The binder covers a largely helical face of a carrier domain from tyrocidine synthase 3 of Brevibacillus parabrevis. A histidine and a serine mark one end of this surface, hydrophobic side chains line the middle, and a tyrosine and two glutamates lie at the other end.

Target sequence: APRNATEQQLAAIWQEVLGVEPIGITDQFFELGGHSLKATLLIAKVYEYMQIELPLNLIFQYPTIEKVADFITHKR

Starting minibinder, 93 residues: SEEEEREIRRLAKQIAKMIKHLQKKIKRYQKVAAERGTKRMARQVDDYAEDLDLAAGIFDRLIKNGASPTLLRFILELLYMADSELDAIKANN

Predicted structure:
Amino acid sequence: APRNATEQQLAAIWQEVLGVEPIGITDQFFELGGHSLKATLLIAKVYEYMQIELPLNLIFQYPTIEKVADFITHKR
Amino acid sequence: SEEEEREIRRLAKQIAKMIKHLQKKIKRYQKVAAERGTKRMARQVDDYAEDLDLAAGIFDRLIKNGASPTLLRFILELLYMADSELDAIKANN
């Protein structure tokens, strides 16, 4: 379950992109039905809603809400 | 910078071209799925069609909101990957 505001916001984005509920913070994006266009939507929405540009390596290292949230926290 | 803005315009044109290319490919593959009667292929290709429409709608806002060339190169790379994924869907059905 999301543990803070950043994880909650990311869970909402994950849900919007993938169309699944509930989403655990360690659930793998590509195992939940993600593909390249959904990954495009993910990075676009994170930029639009959170003003963060996600790096390519993070997306292809089997991203989870937890990992993306950790990146955002250390970026900020 | 002017150099960065020039690169953004170049990438935007490439992304627009790739979106148009993907739209045409998706239409062709939807027709192939209908001809083959493969419902799995049809669902997979329709999913890409829906996602591409959403991506196209967001793209102009990304540019207006100051998306960097790095982010745009990233998007272009993901669009090329989607192109390959569609080819695999057709080949496997």

The binder meets the target with helices 2 and 3 and the loop between them. All structures and outcomes here are predictions, with no affinity measurements behind them. Each mutant carries replacements in the binder and is compared with its parent, the best design so far.

## Mutant 1

In helix 2, A55 grazes target T40 and L41, and L62 rests against target A44 and Y47. In helix 3, E85 hydrogen-bonds to target S36. How would A55N+L62Y+E85Y fare against the parent?

Likely slightly worse. N55 hydrogen-bonds to target L37 and T40, but the binder shifts: Y62 now meets target L56 and Y85 target H35. Losing the S36 bonds and a salt bridge to target E48 may outweigh the gains.

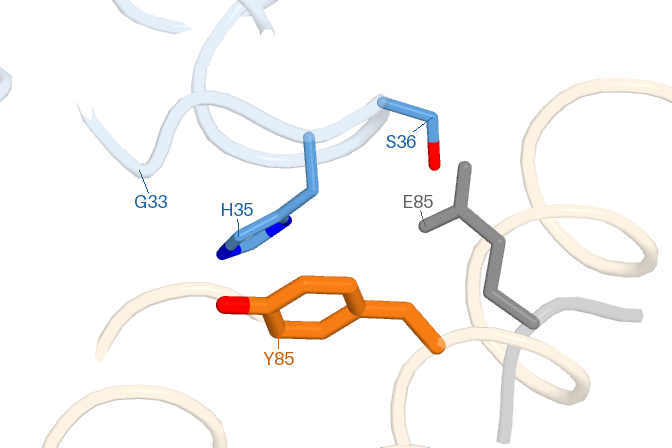
E85Y beside target G33, H35 and S36, with the old side chain gray, the new one orange and target residues blue. Only one of the repeated predictions is pictured each time, with dashes for its possible hydrogen bonds; a bond that most other predictions lack is treated as absent in the text.

## Mutant 2

In the loop, G66 makes a backbone hydrogen bond to target Y47, and S68 bonds to target E53 through backbone and side chain. What is the verdict on G66R+S68N?

Detrimental, by prediction. N68 keeps only the side-chain bond, and binder positions 65 to 67 lose their backbone bonds to target Y47. Glycine may allow a turn that arginine adopts poorly.

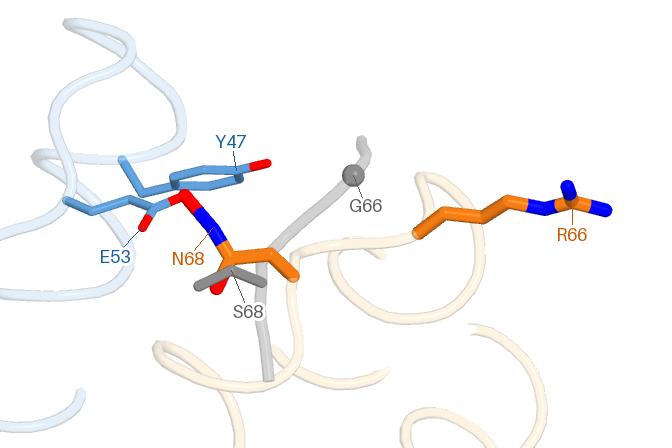
G66R and S68N with target Y47 and E53.

## Mutant 3

L62 and the loop's A67 both lean on target Y47, and A67 adds a backbone hydrogen bond. Is L62M+A67L worth pursuing?

No, it is predicted to bind worse. Both new side chains still reach that tyrosine, but the loop's backbone bonds to target Y47 and E53 disappear, perhaps because the added bulk displaces it.

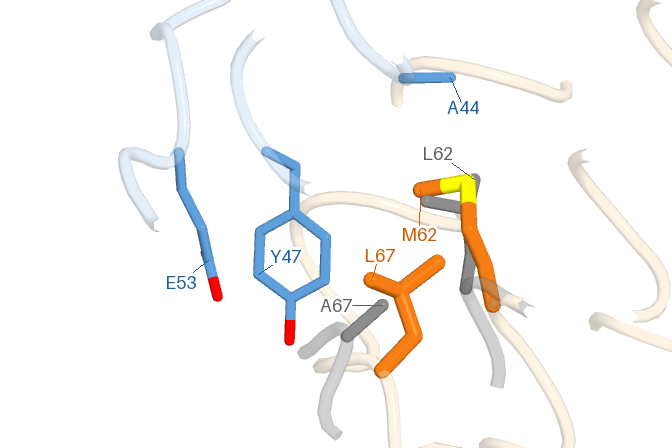
L62M and A67L with target A44, Y47 and E53.

## Mutant 4

Binder Y48 lies against target H35 and L37, R61 pairs with target E48, G66 bonds to target Y47, and M81 touches target F60. What does Y48S+R61T+G66L+M81S do to binding?

It is predicted to impair it severely. The binder cannot be placed reliably on the target, so there are no contacts to explain the loss.

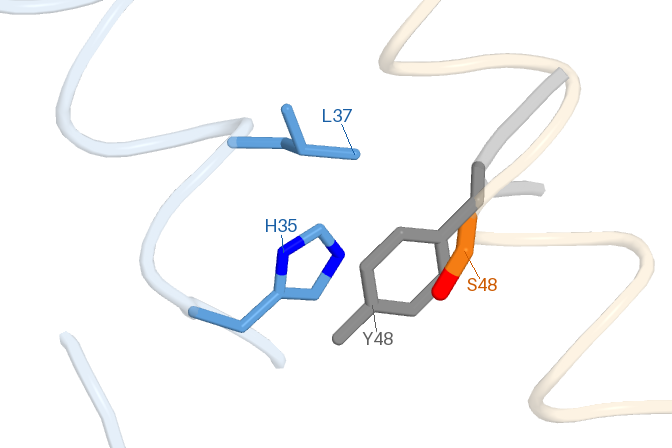
Y48S with target H35 and L37.

## Mutant 5

N65, which ends helix 2, and A67 make backbone bonds to target Y47, while E85 holds target S36. What is the expected outcome of N65M+A67V+E85Q?

Probably diminished binding. M65 and V67 lie against target Y47, and Q85 keeps the hydrogen bonds to target S36. The loss of A67's backbone bond or E85's charge could be responsible.

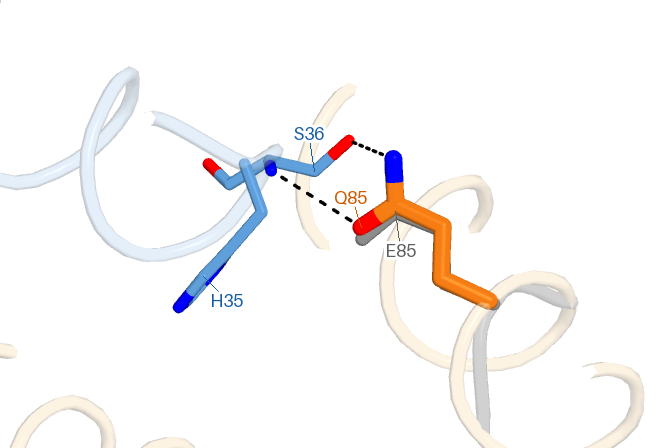
E85Q with target H35 and S36.

## Mutant 6

In helix 2, D51 hydrogen-bonds to target H35, forms a salt bridge with target K38 and touches target L37 and L41. I58 meets target K45, and N65 target Y47. Does D51S+I58A+N65M make a better binder?

Yes, in the prediction it does, and it becomes the parent. S51 retains only target L37 and A58 makes little contact, while M65 keeps the backbone bond and adds packing against target Y47 and E48. That packing may help, as may sparing a carboxylate the cost of partial burial.

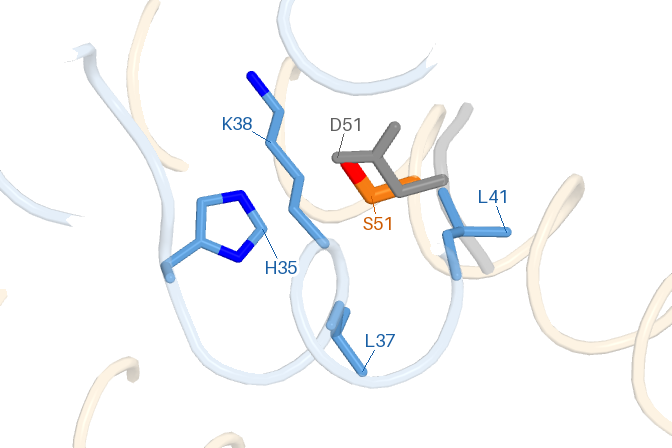
D51S with target H35, L37, K38 and L41.

## Mutant 7

E7 and E35 in helix 1 and F59 in helix 2 have no lasting contact with the target, whereas Y48 covers target H35 and L37. Were the binder to carry E7A+E35R+Y48R+F59I, how would it fare?

Likely better than the parent, and all four replacements are carried forward. R48 preserves the packing and adds a hydrogen bond to target H35, I59 reaches target T40, and A55 settles against target L41. Helix 2 may fit more closely, though no single replacement can be credited.

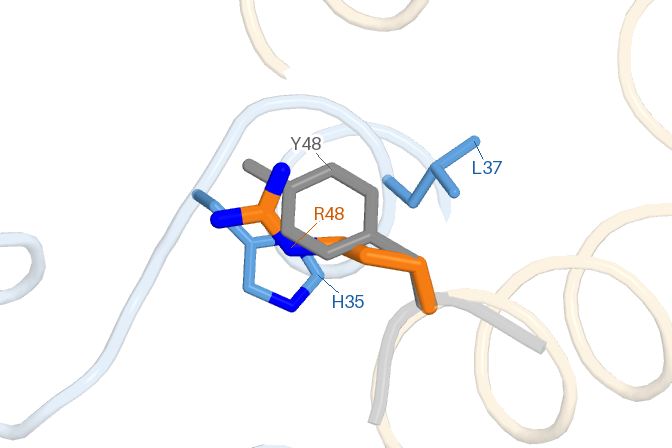
Y48R with target H35 and L37.

## Mutant 8

Binder E5 and D53 do not engage the target, while L62 touches target A44 and Y47. What is the verdict on E5R+D53P+L62V?

Neutral, as computed, so the parent stays. V62 keeps both partners, suggesting that a shorter hydrophobic side chain suffices. Proline usually strains a helix, yet P53 brings no evident net penalty in this combination.

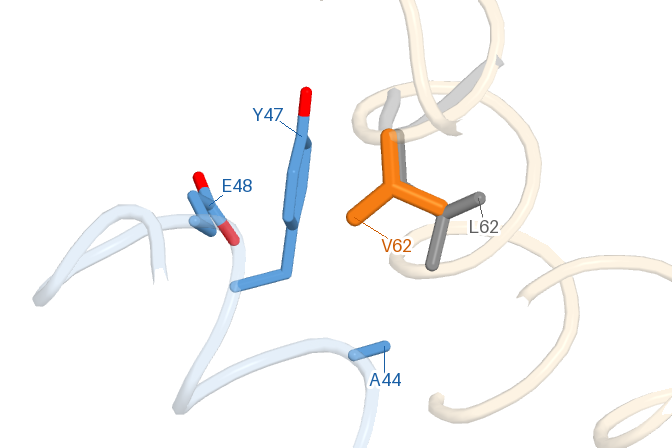
L62V with target A44, Y47 and E48.

## Mutant 9

R48 bonds to target H35, A67 bonds to target Y47, and E77 in helix 3 touches target L56. Is R48S+A67Q+E77I worth pursuing?

Not for binding, which is predicted to be unchanged. Q67 and I77 keep their packing partners, but the hydrogen bonds from positions 48 and 67 go. Those bonds appear dispensable here, unless a hydrophobic I77 compensates.

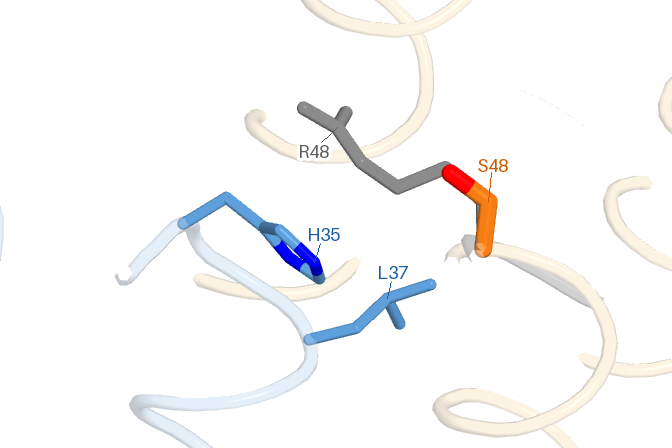
R48S with target H35 and L37.

## Mutant 10

Binder D47 hydrogen-bonds to target H35 and pairs with target K38, and R61 pairs with target E48. L52 and I75 rest on target L37 and T40, respectively. How does D47W+L52N+R61Y+I75T affect binding?

It sharply impairs predicted binding. W47 and Y61 offer packing in place of salt bridges, N52 scarcely reaches target L37, and T75 stays on target T40. Removing charge pairs while making hydrophobic positions polar plausibly mismatches both kinds of surface.

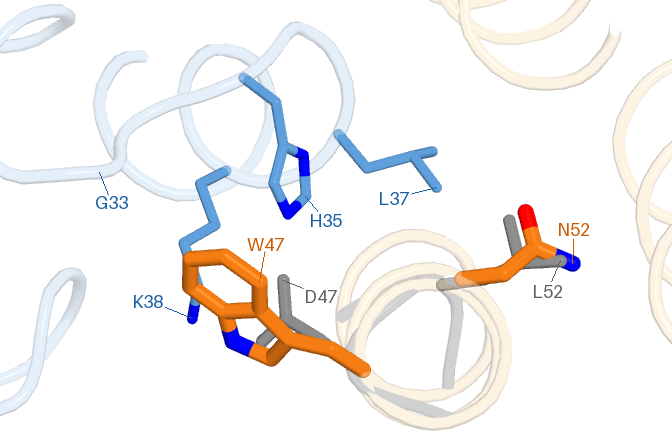
D47W and L52N with target G33, H35, L37 and K38.

## Mutant 11

S51 and A82 touch target L37 from different helices, I59 meets target T40, and G66 now only brushes target Y47. What should we expect from S51E+I59T+G66M+A82H?

Probably much weaker binding. E51 bonds to target H35 and K38, but binder D47 loses those same partners, so the two acids may compete. H82 bonds to target S36, while T59 and M66 make little contact. New hydrogen bonds need not be a net gain.

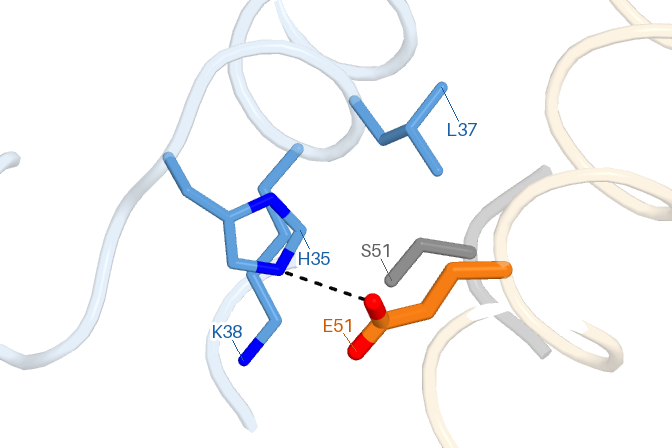
S51E with target H35, L37 and K38.

## Mutant 12

D47 holds target H35 and K38, while the small S51, A55 and G66 sit by target L37, L41 and Y47, respectively. Does D47Y+S51I+A55L+G66L make a better binder?

No, a worse one by prediction. I51 and L55 touch more of the target, but the new tyrosine finds no stable partner, and L52 and I59 lose their packing. The larger side chains may prop helix 2 away from the surface.

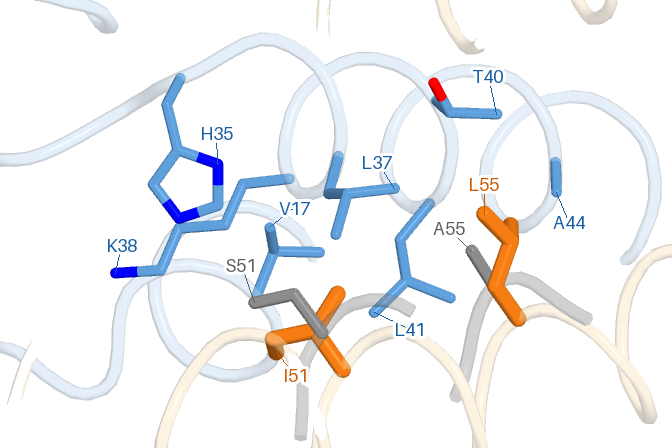
S51I and A55L with target residues including L37, K38, T40 and L41.

## Mutant 13

R48 contacts target H35 and L37, and M65 lies across target Y47 and E48. How would R48Y+M65R compare with the parent?

Likely on par. Y48 keeps the packing without the hydrogen bond, and R65 trades packing on target Y47 for a salt bridge with target E48. The exchanges may roughly cancel.

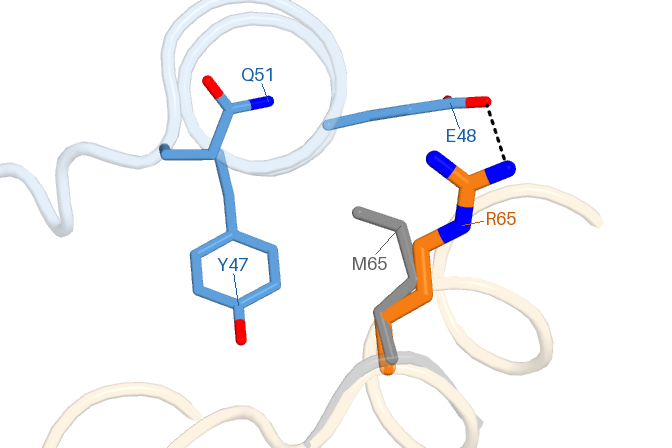
M65R with target Y47, E48 and Q51.

## Mutant 14

R48 bonds to target H35, binder L54 touches target L41, and M81 touches target F60. What is the verdict on R48Y+L54E+M81A?

Neutral in the prediction. Y48 and E54 retain the packing at their positions. A81 no longer reaches target F60, but binder L78 now does, which may cover the loss.

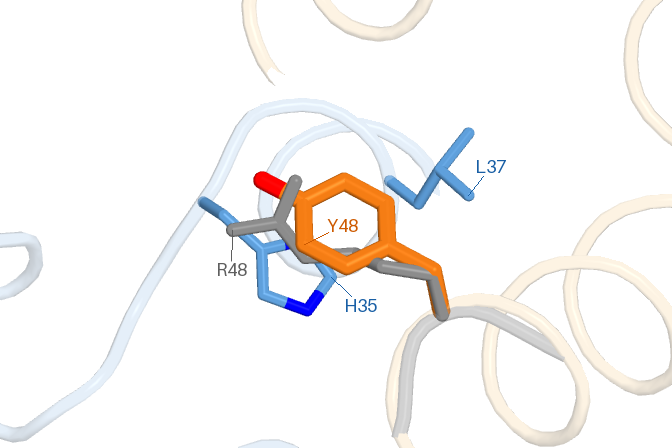
R48Y with target H35 and L37.

## Mutant 15

F74 in helix 3 rests on target P55 and L56, and R48 on target H35 and L37. Is R48A+F74D worth pursuing?

Not for binding, which is expected to stay about the same. A48 gives up nearly all contact, while D74 touches target L56 and hydrogen-bonds to its backbone. Neither large side chain seems essential.

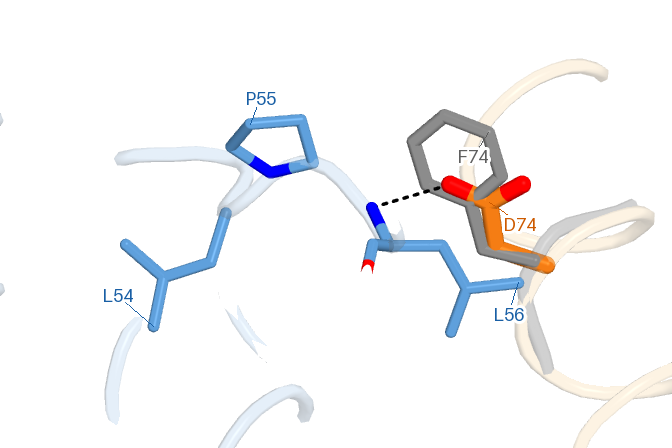
F74D with target L54, P55 and L56.

## Mutant 16

L62 sits against target A44 and Y47, and F74 against target P55 and L56. What does L62V+F74S do to binding?

It improves predicted binding, and both replacements are kept. V62 holds the same partners, S74 touches only target L56, and R61 adds packing against target E48. L62V was part of a neutral combination in mutant 8, which hints at a role for S74 without isolating it. The contacts offer no clear explanation.

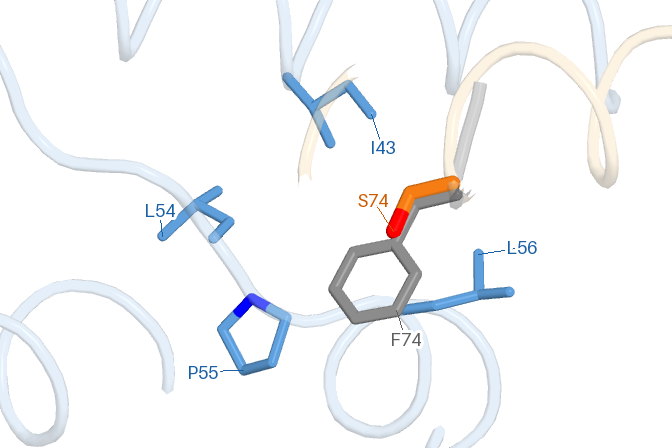
F74S with target I43, L54, P55 and L56.

## What the target asks of a binder

The best design is mutant 16, which is predicted to bind far better than the start and carries E7A+E35R+Y48R+D51S+I58A+F59I+L62V+N65M+F74S.

Its sequence: SEEEERAIRRLAKQIAKMIKHLQKKIKRYQKVAARRGTKRMARQVDDRAESLDLAAGAIDRVIKMGASPTLLRSILELLYMADSELDAIKANN

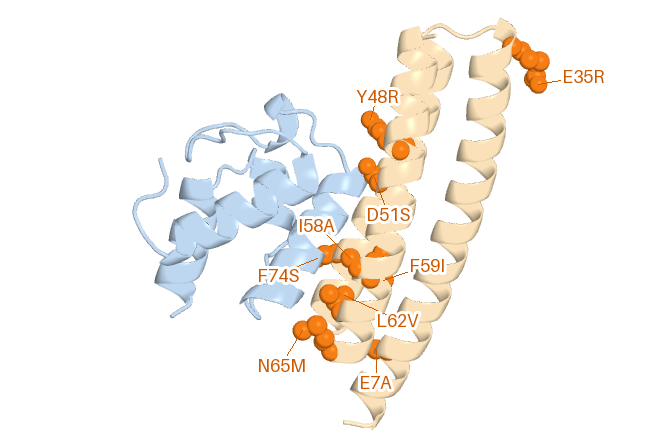
The final complex, with the target pale blue, the binder pale orange and side chains that differ from the start as orange spheres.

Every mutant combines replacements, so preferences at single positions are inferences. The predictions favor a hydrophobic middle: binder L52 and A82 on target L37, I59, I75 and L78 around target T40, and L71 on target I43 and Y47. At one end they favor two acids, binder D47 for target H35 and K38, and E85 for target S36. At the other they favor V62 and M65 against target Y47, R61 paired with target E48, and a compact loop with G66, and with S68 bonded to target E53.

Small side chains suit binder positions 51, 55 and 58, and serine serves at 74. Positions 48, 54, 77 and 81 tolerate quite different residues in at least some combinations. The predictions argue against replacing G66, crowding positions 51 and 55, removing the acids at 47 and 85, or making positions 52, 59 and 75 polar.